# Fitting a helical minibinder to a Paraburkholderia phosphohydrolase

This site on a Paraburkholderia phosphohydrolase poses a problem of mixed chemistry. Aromatic and aliphatic side chains lie among histidines, charged groups and exposed backbone, so a binder has to cover greasy surface without leaving polar atoms buried and unpaired.

Target sequence: MFASLEARRLDIPVTVDLLFVSAHFAHMGLSSSYANSTQRYELDGADAAKNFLANEGVRRVHCAAAWDAISLHTTPGVTERMNGLTRLLAYGVRADLFGDGVDRVSQMQRSEILEAFPRGGDFANQYLEAVGRGIIHRPETTFGTASADVLERYSSTFYRGNFCGRVLGSRWDTT

Starting 80-residue minibinder: MRFKFRFGDDEEVAAAILAIRFSNSMGPPLRRGDDEEEVIAHIRAAADALGIDSELTERVVEYFREFFEEYRRRRRRRRR

Predicted complex (target, then binder):
Amino acid sequence: MFASLEARRLDIPVTVDLLFVSAHFAHMGLSSSYANSTQRYELDGADAAKNFLANEGVRRVHCAAAWDAISLHTTPGVTERMNGLTRLLAYGVRADLFGDGVDRVSQMQRSEILEAFPRGGDFANQYLEAVGRGIIHRPETTFGTASADVLERYSSTFYRGNFCGRVLGSRWDTT
Amino acid sequence: MRFKFRFGDDEEVAAAILAIRFSNSMGPPLRRGDDEEEVIAHIRAAADALGIDSELTERVVEYFREFFEEYRRRRRRRRR
């Protein structure tokens, strides 16, 4: 039973355990195993993490926290106003992808992180390719998200939805 | 290698950056669906760096082994 996540880990905060789990599941929706999914890929990872934690006997509040954090981890402007795991996971995303806020940790800590997990010479292209490949089958789920930028780069046949266009072309005006 | 939490107020921020750094390193293996050992190695490296207990680490590893096993079963069925 997974009851020991909170009881036996006296020297490791519950937040760090949840960060570990959440980070591993965050990209699940990009795998080819989700080729039939019709929802945003972030939700696939969030669902998987929640189910994993629940099946391991983790309390509902922590399962929900992981779901929230993963579902929102690519959302700018909102997660900064949230607390706990959701804010921290999204912070890590912006720091790793864009370098935003990396000065909050010491130069020594930054060096240790990169020594453990180097970015490599082509990380940015590899990351964008992985996202595009993982979501090209569900392009409609990218409306209003940064993933639409990725698909626009990834596929010459992708036509980006436009919020203003949908308002101006409202179905209310068609009969 | 082991990540050390020696600096007070920003330990959680450092942990978040580290956690995402290894998650983004996993991206290419997950996209192919066939690099199980590389994914397992990343999980264990991340657990060591964050100080995660071996019990939790191996439950996550077991999940991803099952994930890759199911992926391979589906591919074998489609080859016919």

All structures and binding outcomes here are computed, and none comes from an experiment. Each mutant is built on and compared with the parent, meaning the best design so far. Mutations always refer to the binder.

## The N-terminus, helix 1 and the loop before helix 3

M1->I/Y71->R is predicted to be damaging. The terminal methionine only grazes target E112, whereas isoleucine rests against target E56. Position 71 in helix 3 stays loosely associated with target S32 and S33. These contacts offer no clear explanation.

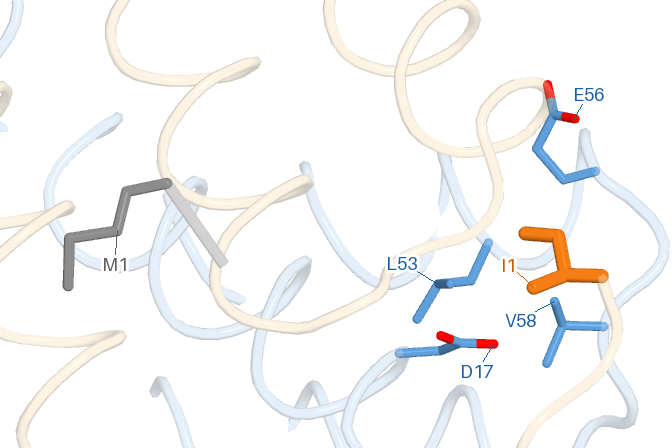
M1->I near target D17 and E56, with the old side chain in gray, the new one in orange and target residues in blue. Here and below, any dashes link polar atoms that lie close in one sampled model; the discussion ignores those that don't recur across predictions.

M1->G/D10->K is predicted to be tolerated, without improving on the parent. Glycine finds no lasting partner, and lysine in helix 1 gives up the salt bridge from D10 to target R104. That ion pair appears dispensable, perhaps because water competes well for it.

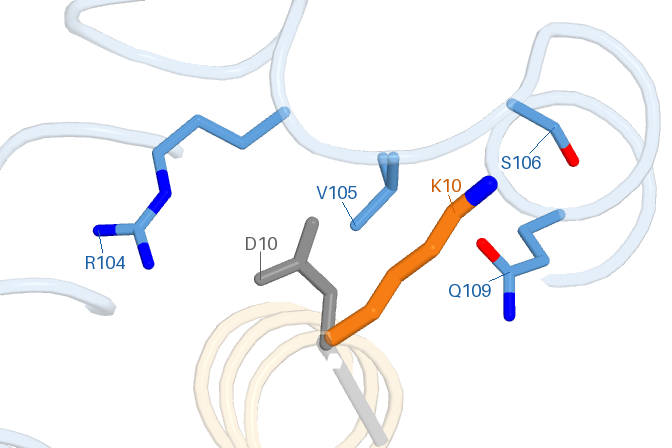
D10->K beside target R104, V105 and Q109.

With E12->N/I52->D, the modelled interaction gets much weaker. Position 12 keeps its contact with target L88. In the loop before helix 3, however, an isoleucine covering target V16 and F20 becomes a carboxylate near target D17. Lost hydrophobic contact plus charge repulsion is the likely cost.

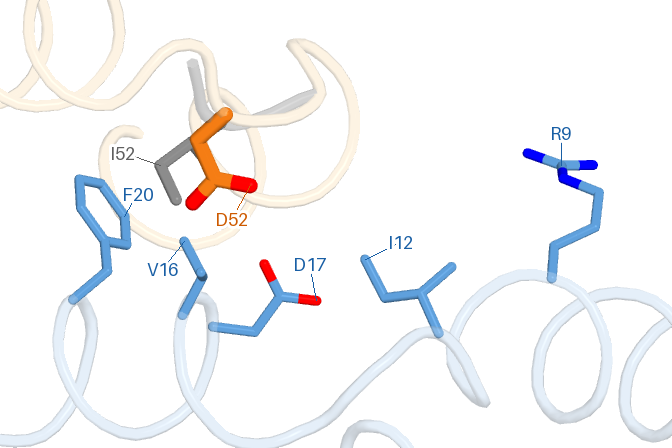
I52->D with target V16, D17 and F20.

N24->I/D53->E leaves the modelled interaction about level, so the parent stays. In helix 1, N24 hydrogen-bonds to target H27 and D96 and lies against F123 and Y127. Isoleucine loses the bonds but touches the same residues plus target L97, suggesting that nonpolar contact can compensate. Loop position 53 has no stable partner either way.

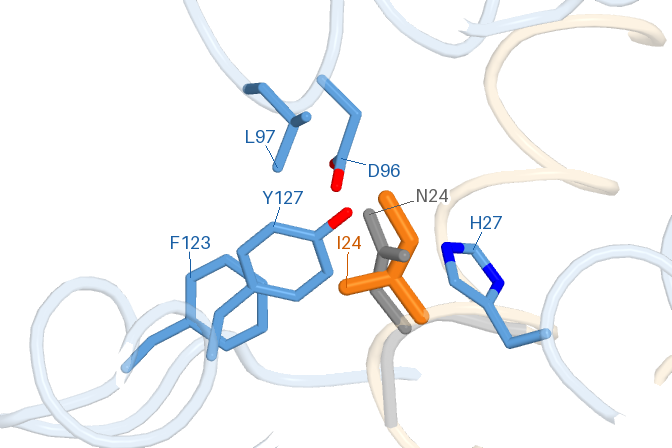
N24->I among target H27, D96, L97, F123 and Y127.

L18->P/V60->Y/R74->K is predicted to be severely damaging, and the complex cannot be modelled reliably. In the parent, L18 meets target I113 and F117, V60 meets target F20 and F52, and R74 bonds to the backbone of target S33. Proline could disrupt helix 1 and tyrosine could crowd helix 3, but neither effect is isolated.

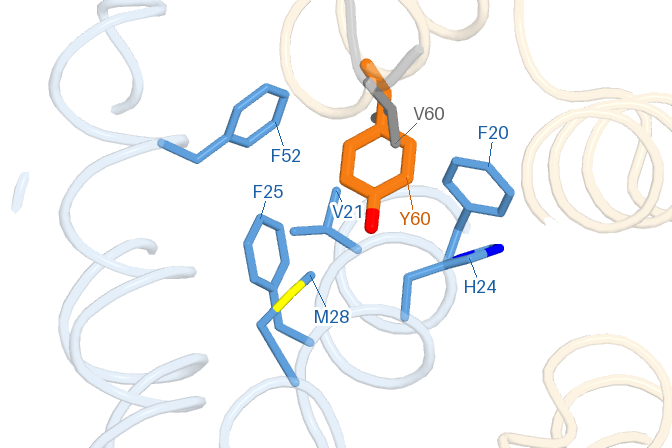
V60->Y with target F20, F25 and F52.

L18->K/G27->A is predicted to be advantageous and becomes the parent. Lysine still reaches target I113, though no longer F117. Further along helix 1, alanine contacts target H27 and Y127 where glycine had no regular partner. The binder also repositions, bringing P28 onto target Q126 and letting R31 bond to the backbone of target L30. The added methyl plausibly fills a gap and steadies the helix, although either mutation could contribute.

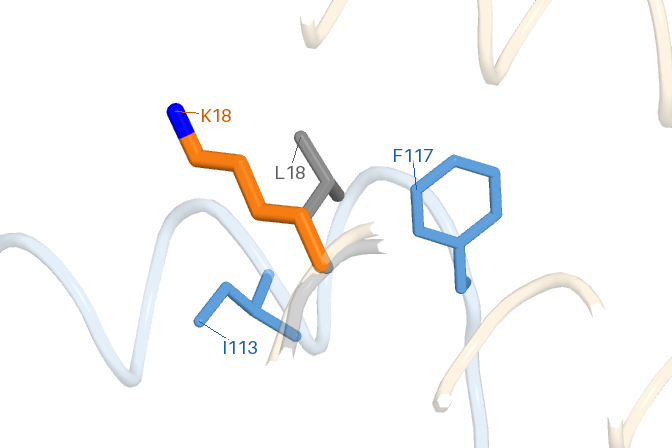
L18->K beside target I113 and F117.

## The aromatic surface and its edges

The modelled interaction becomes far weaker with D10->N/P28->I/A47->F, and no dependable binding arrangement emerges. In the parent, D10 skims target R104, P28 contacts target Q126, and A47 in helix 2 sits against target F20. Phenylalanine may not fit the space alanine occupies, but that remains a guess.

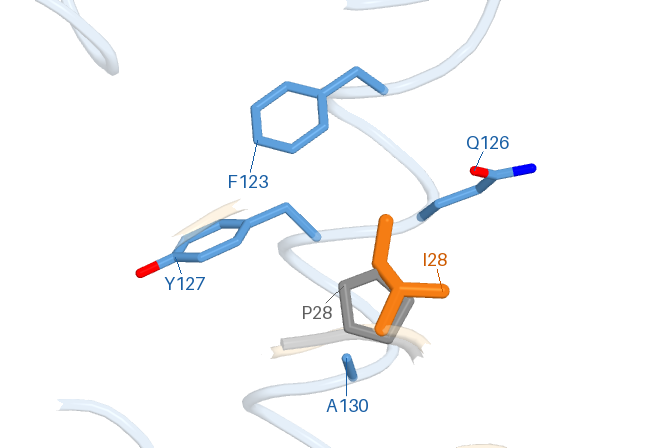
P28->I with target F123, Q126, Y127 and A130.

L56->Y/R59->A, both in helix 3, is predicted to be damaging. Tyrosine retains leucine's contact with target D17 but loses F20. Alanine still touches target F52 but cannot make arginine's salt bridge to target E56. Either loss could matter.

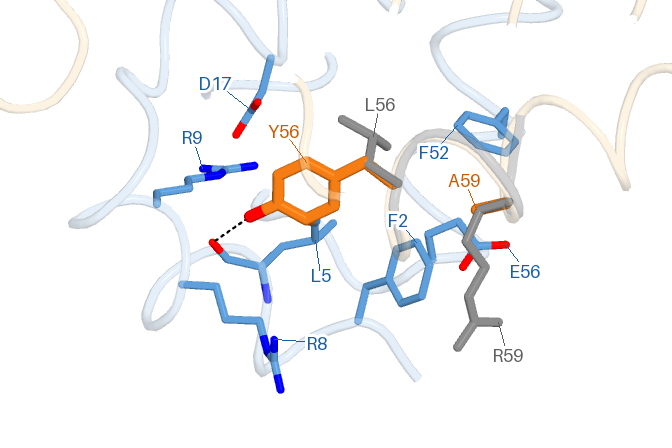
L56->Y and R59->A near target D17, F52 and E56.

M1->N/F7->N is predicted to be tolerated and is not carried forward. Position 1 remains unengaged, while loop position 7 loses its contacts with target R87 and Y91. Binder R31 picks up target G134. The F7 ring seems to add little in this parent.

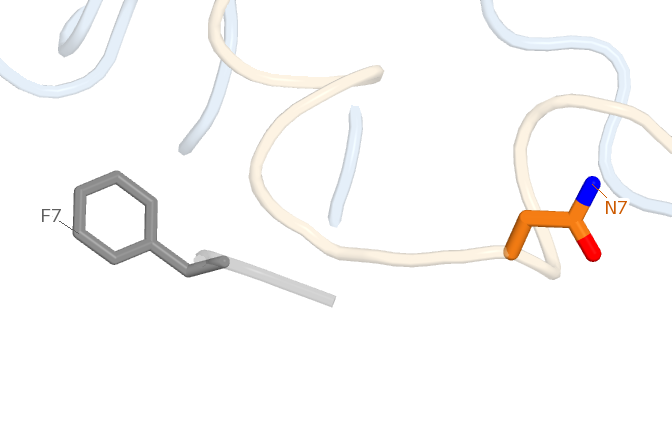
F7->N, with the old binder overlaid on the new pose.

The modelled interaction gets stronger with F22->S/A46->G/E70->K, which becomes the parent. Serine in helix 1 preserves phenylalanine's contact with target F117 and adds a hydrogen bond to target H24. In helix 2, alanine's contact with target F20 dwindles to a light touch with glycine, and position 70 remains free of the target. Elsewhere, binder F7 gains target L88 and binder I43 leaves target H24. A polar partner for that histidine is an attractive explanation, though serine is never tested alone.

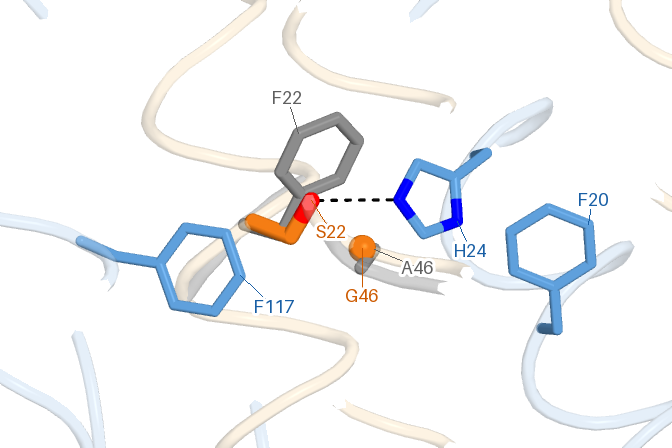
F22->S and A46->G around target F20, H24 and F117.

G8->E/G46->E/Y63->I is predicted to be highly damaging. Loop position 8 trades a backbone hydrogen bond with target R104 for a salt bridge with target R87. E46 presses against target H24 and F117, where shielding a charge from water may be costly. In helix 3, isoleucine keeps tyrosine's contacts with target F25 and F52 but misses M28. Binder F67 and Y71 also lose contacts, suggesting that this helix sits less snugly.

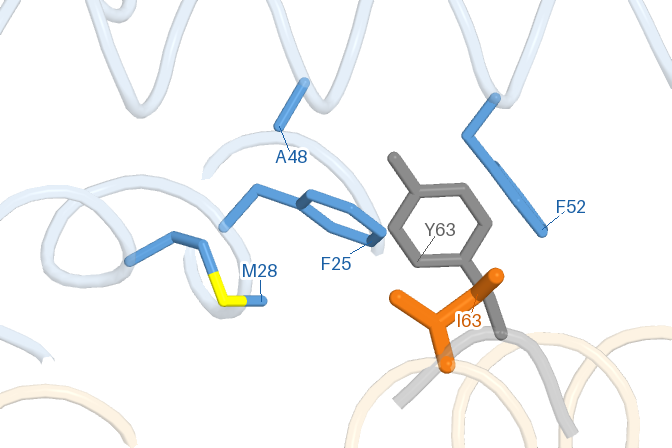
Y63->I facing target F25, M28 and F52.

H42->N/F68->A weakens the modelled interaction. Position 42 in helix 2 only brushes target H24 before and after, and position 68 in helix 3 has no persistent target contact. The effect may be indirect, perhaps through the binder's own fold, since helix 1 contacts rearrange and A27 loses target H27.

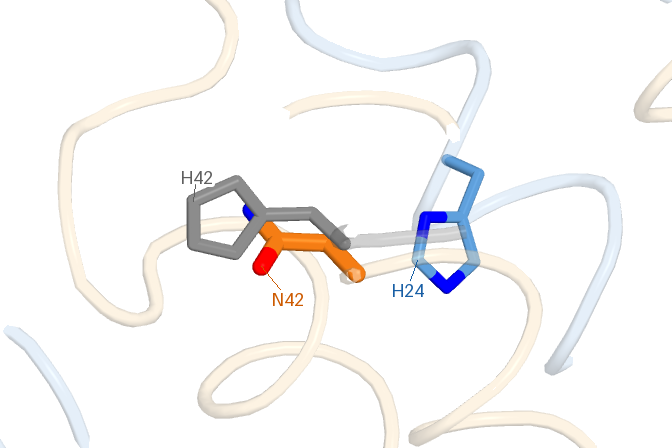
H42->N next to target H24.

For R6->E/R32->L/F64->L, the modelled interaction is weaker. Positions 6 and 32 make glancing contacts at most. F64 in helix 3 spans target F25 and M28, while leucine reaches only M28, and the neighbouring binder Y63 loses M28. Reduced coverage of this hydrophobic patch is a reasonable suspect.

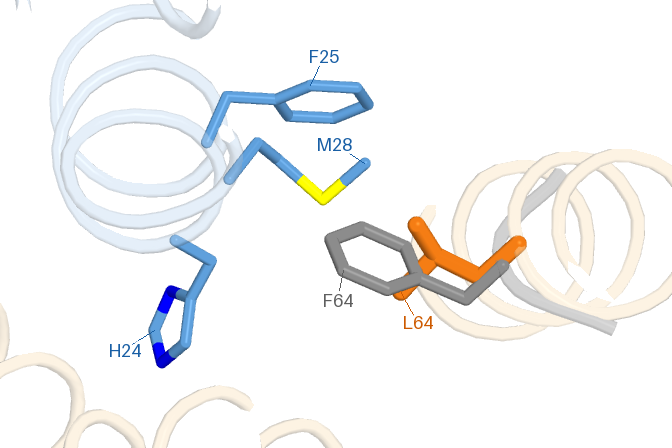
F64->L with target H24, F25 and M28.

## Helix 1 and the target's polar groups

D10->E/R21->E is predicted to be strongly damaging. In the parent, R21 forms a salt bridge with target D96, bonds to the backbone of target F117, and lies along I113 and F123. Glutamate merely touches F117, and the binder shifts, losing contacts with target L88. Position 10 also loses its bridge to target R104. Because that loss is tolerated in the earlier lysine mutant, the charge reversal at 21 is the likelier cause.

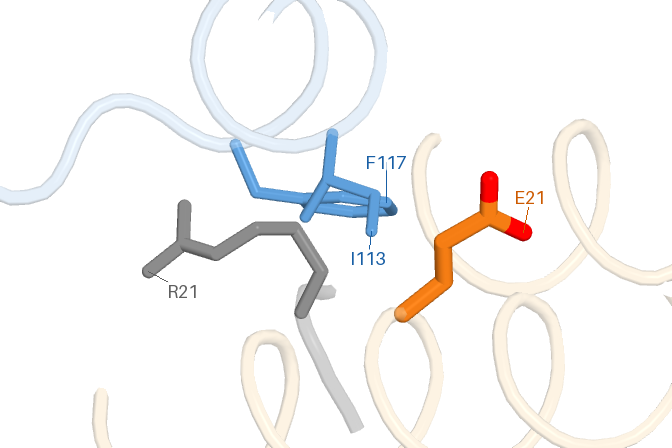
R21->E near target I113 and F117, with the old binder overlaid on the new pose.

A19->P/A27->R/D53->N makes the modelled interaction much weaker. Proline keeps alanine's contact with target L19 but removes a backbone hydrogen-bond donor within helix 1. Arginine at 27 meets target F123 instead of H27 and Y127, possibly because it is too large for alanine's niche. Position 53 loses the salt bridge it makes to target R8 in this parent. The binder moves, and all three mutations could share the blame.

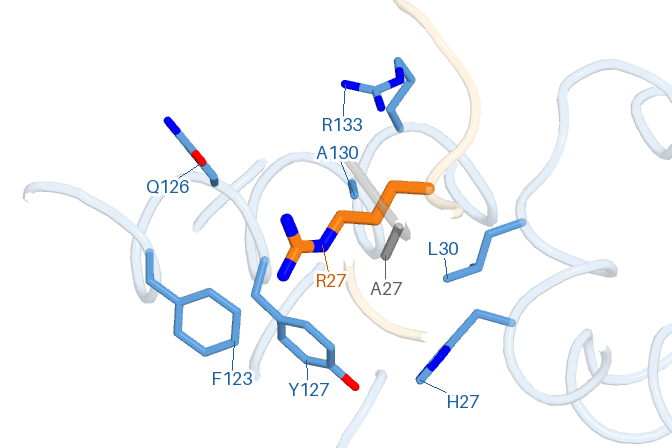
A27->R among target H27, F123 and Y127.

S25->Q/R31->Q is predicted to be advantageous, and both mutations are kept. Serine at 25 makes only slight contact, whereas the longer glutamine hydrogen-bonds to the backbone of target F117 and P118 and rests on F123. At 31, an arginine close to the like charge of target R133 becomes a neutral amide that hydrogen-bonds to it and touches target L30 and A130. Better reach and relief of repulsion may both help.

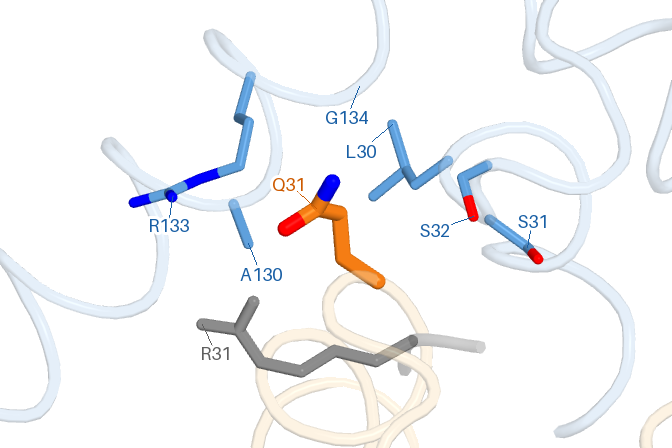
R31->Q beside target L30, A130 and R133.

## The whole interface

The best design carries L18->K/F22->S/S25->Q/G27->A/R31->Q/A46->G/E70->K, and its modelled interaction is far stronger than that of the starting design.

Final sequence: MRFKFRFGDDEEVAAAIKAIRSSNQMAPPLQRGDDEEEVIAHIRAGADALGIDSELTERVVEYFREFFEKYRRRRRRRRR

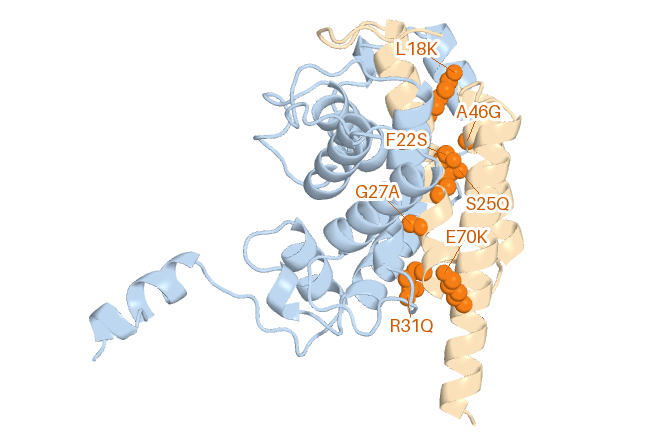
The final complex, with the target in pale blue, the binder in pale orange and side chains that differ from the start as orange spheres.

The predictions favor a helix 1 that combines hydrophobic contact with well-placed polar groups. Binder V13, I17 and I20 cover the target stretch from L89 to A95, while R21 supplies a positive charge for target D96. The favored combinations include a small hydrogen-bonding residue at 22 for target H24, alanine at 27, and glutamines at 25 and 31 for the target's backbone and R133. Lysine suits position 18, pairing with target E112 in the final model, and position 24 accepts asparagine or isoleucine.

Across the rest of the binder, the models favor small residues at 46 and 47, aliphatic side chains at 52, 56 and 60 around target F20, arginine at 59 for target E56, and aromatics at 63 and 64 over target F25 and M28. They disfavor proline at 18 or 19, acids at 21, 46 or 52, and added bulk at 27, 47 or 60. Since every mutant combines mutations, these preferences for individual positions remain inferences.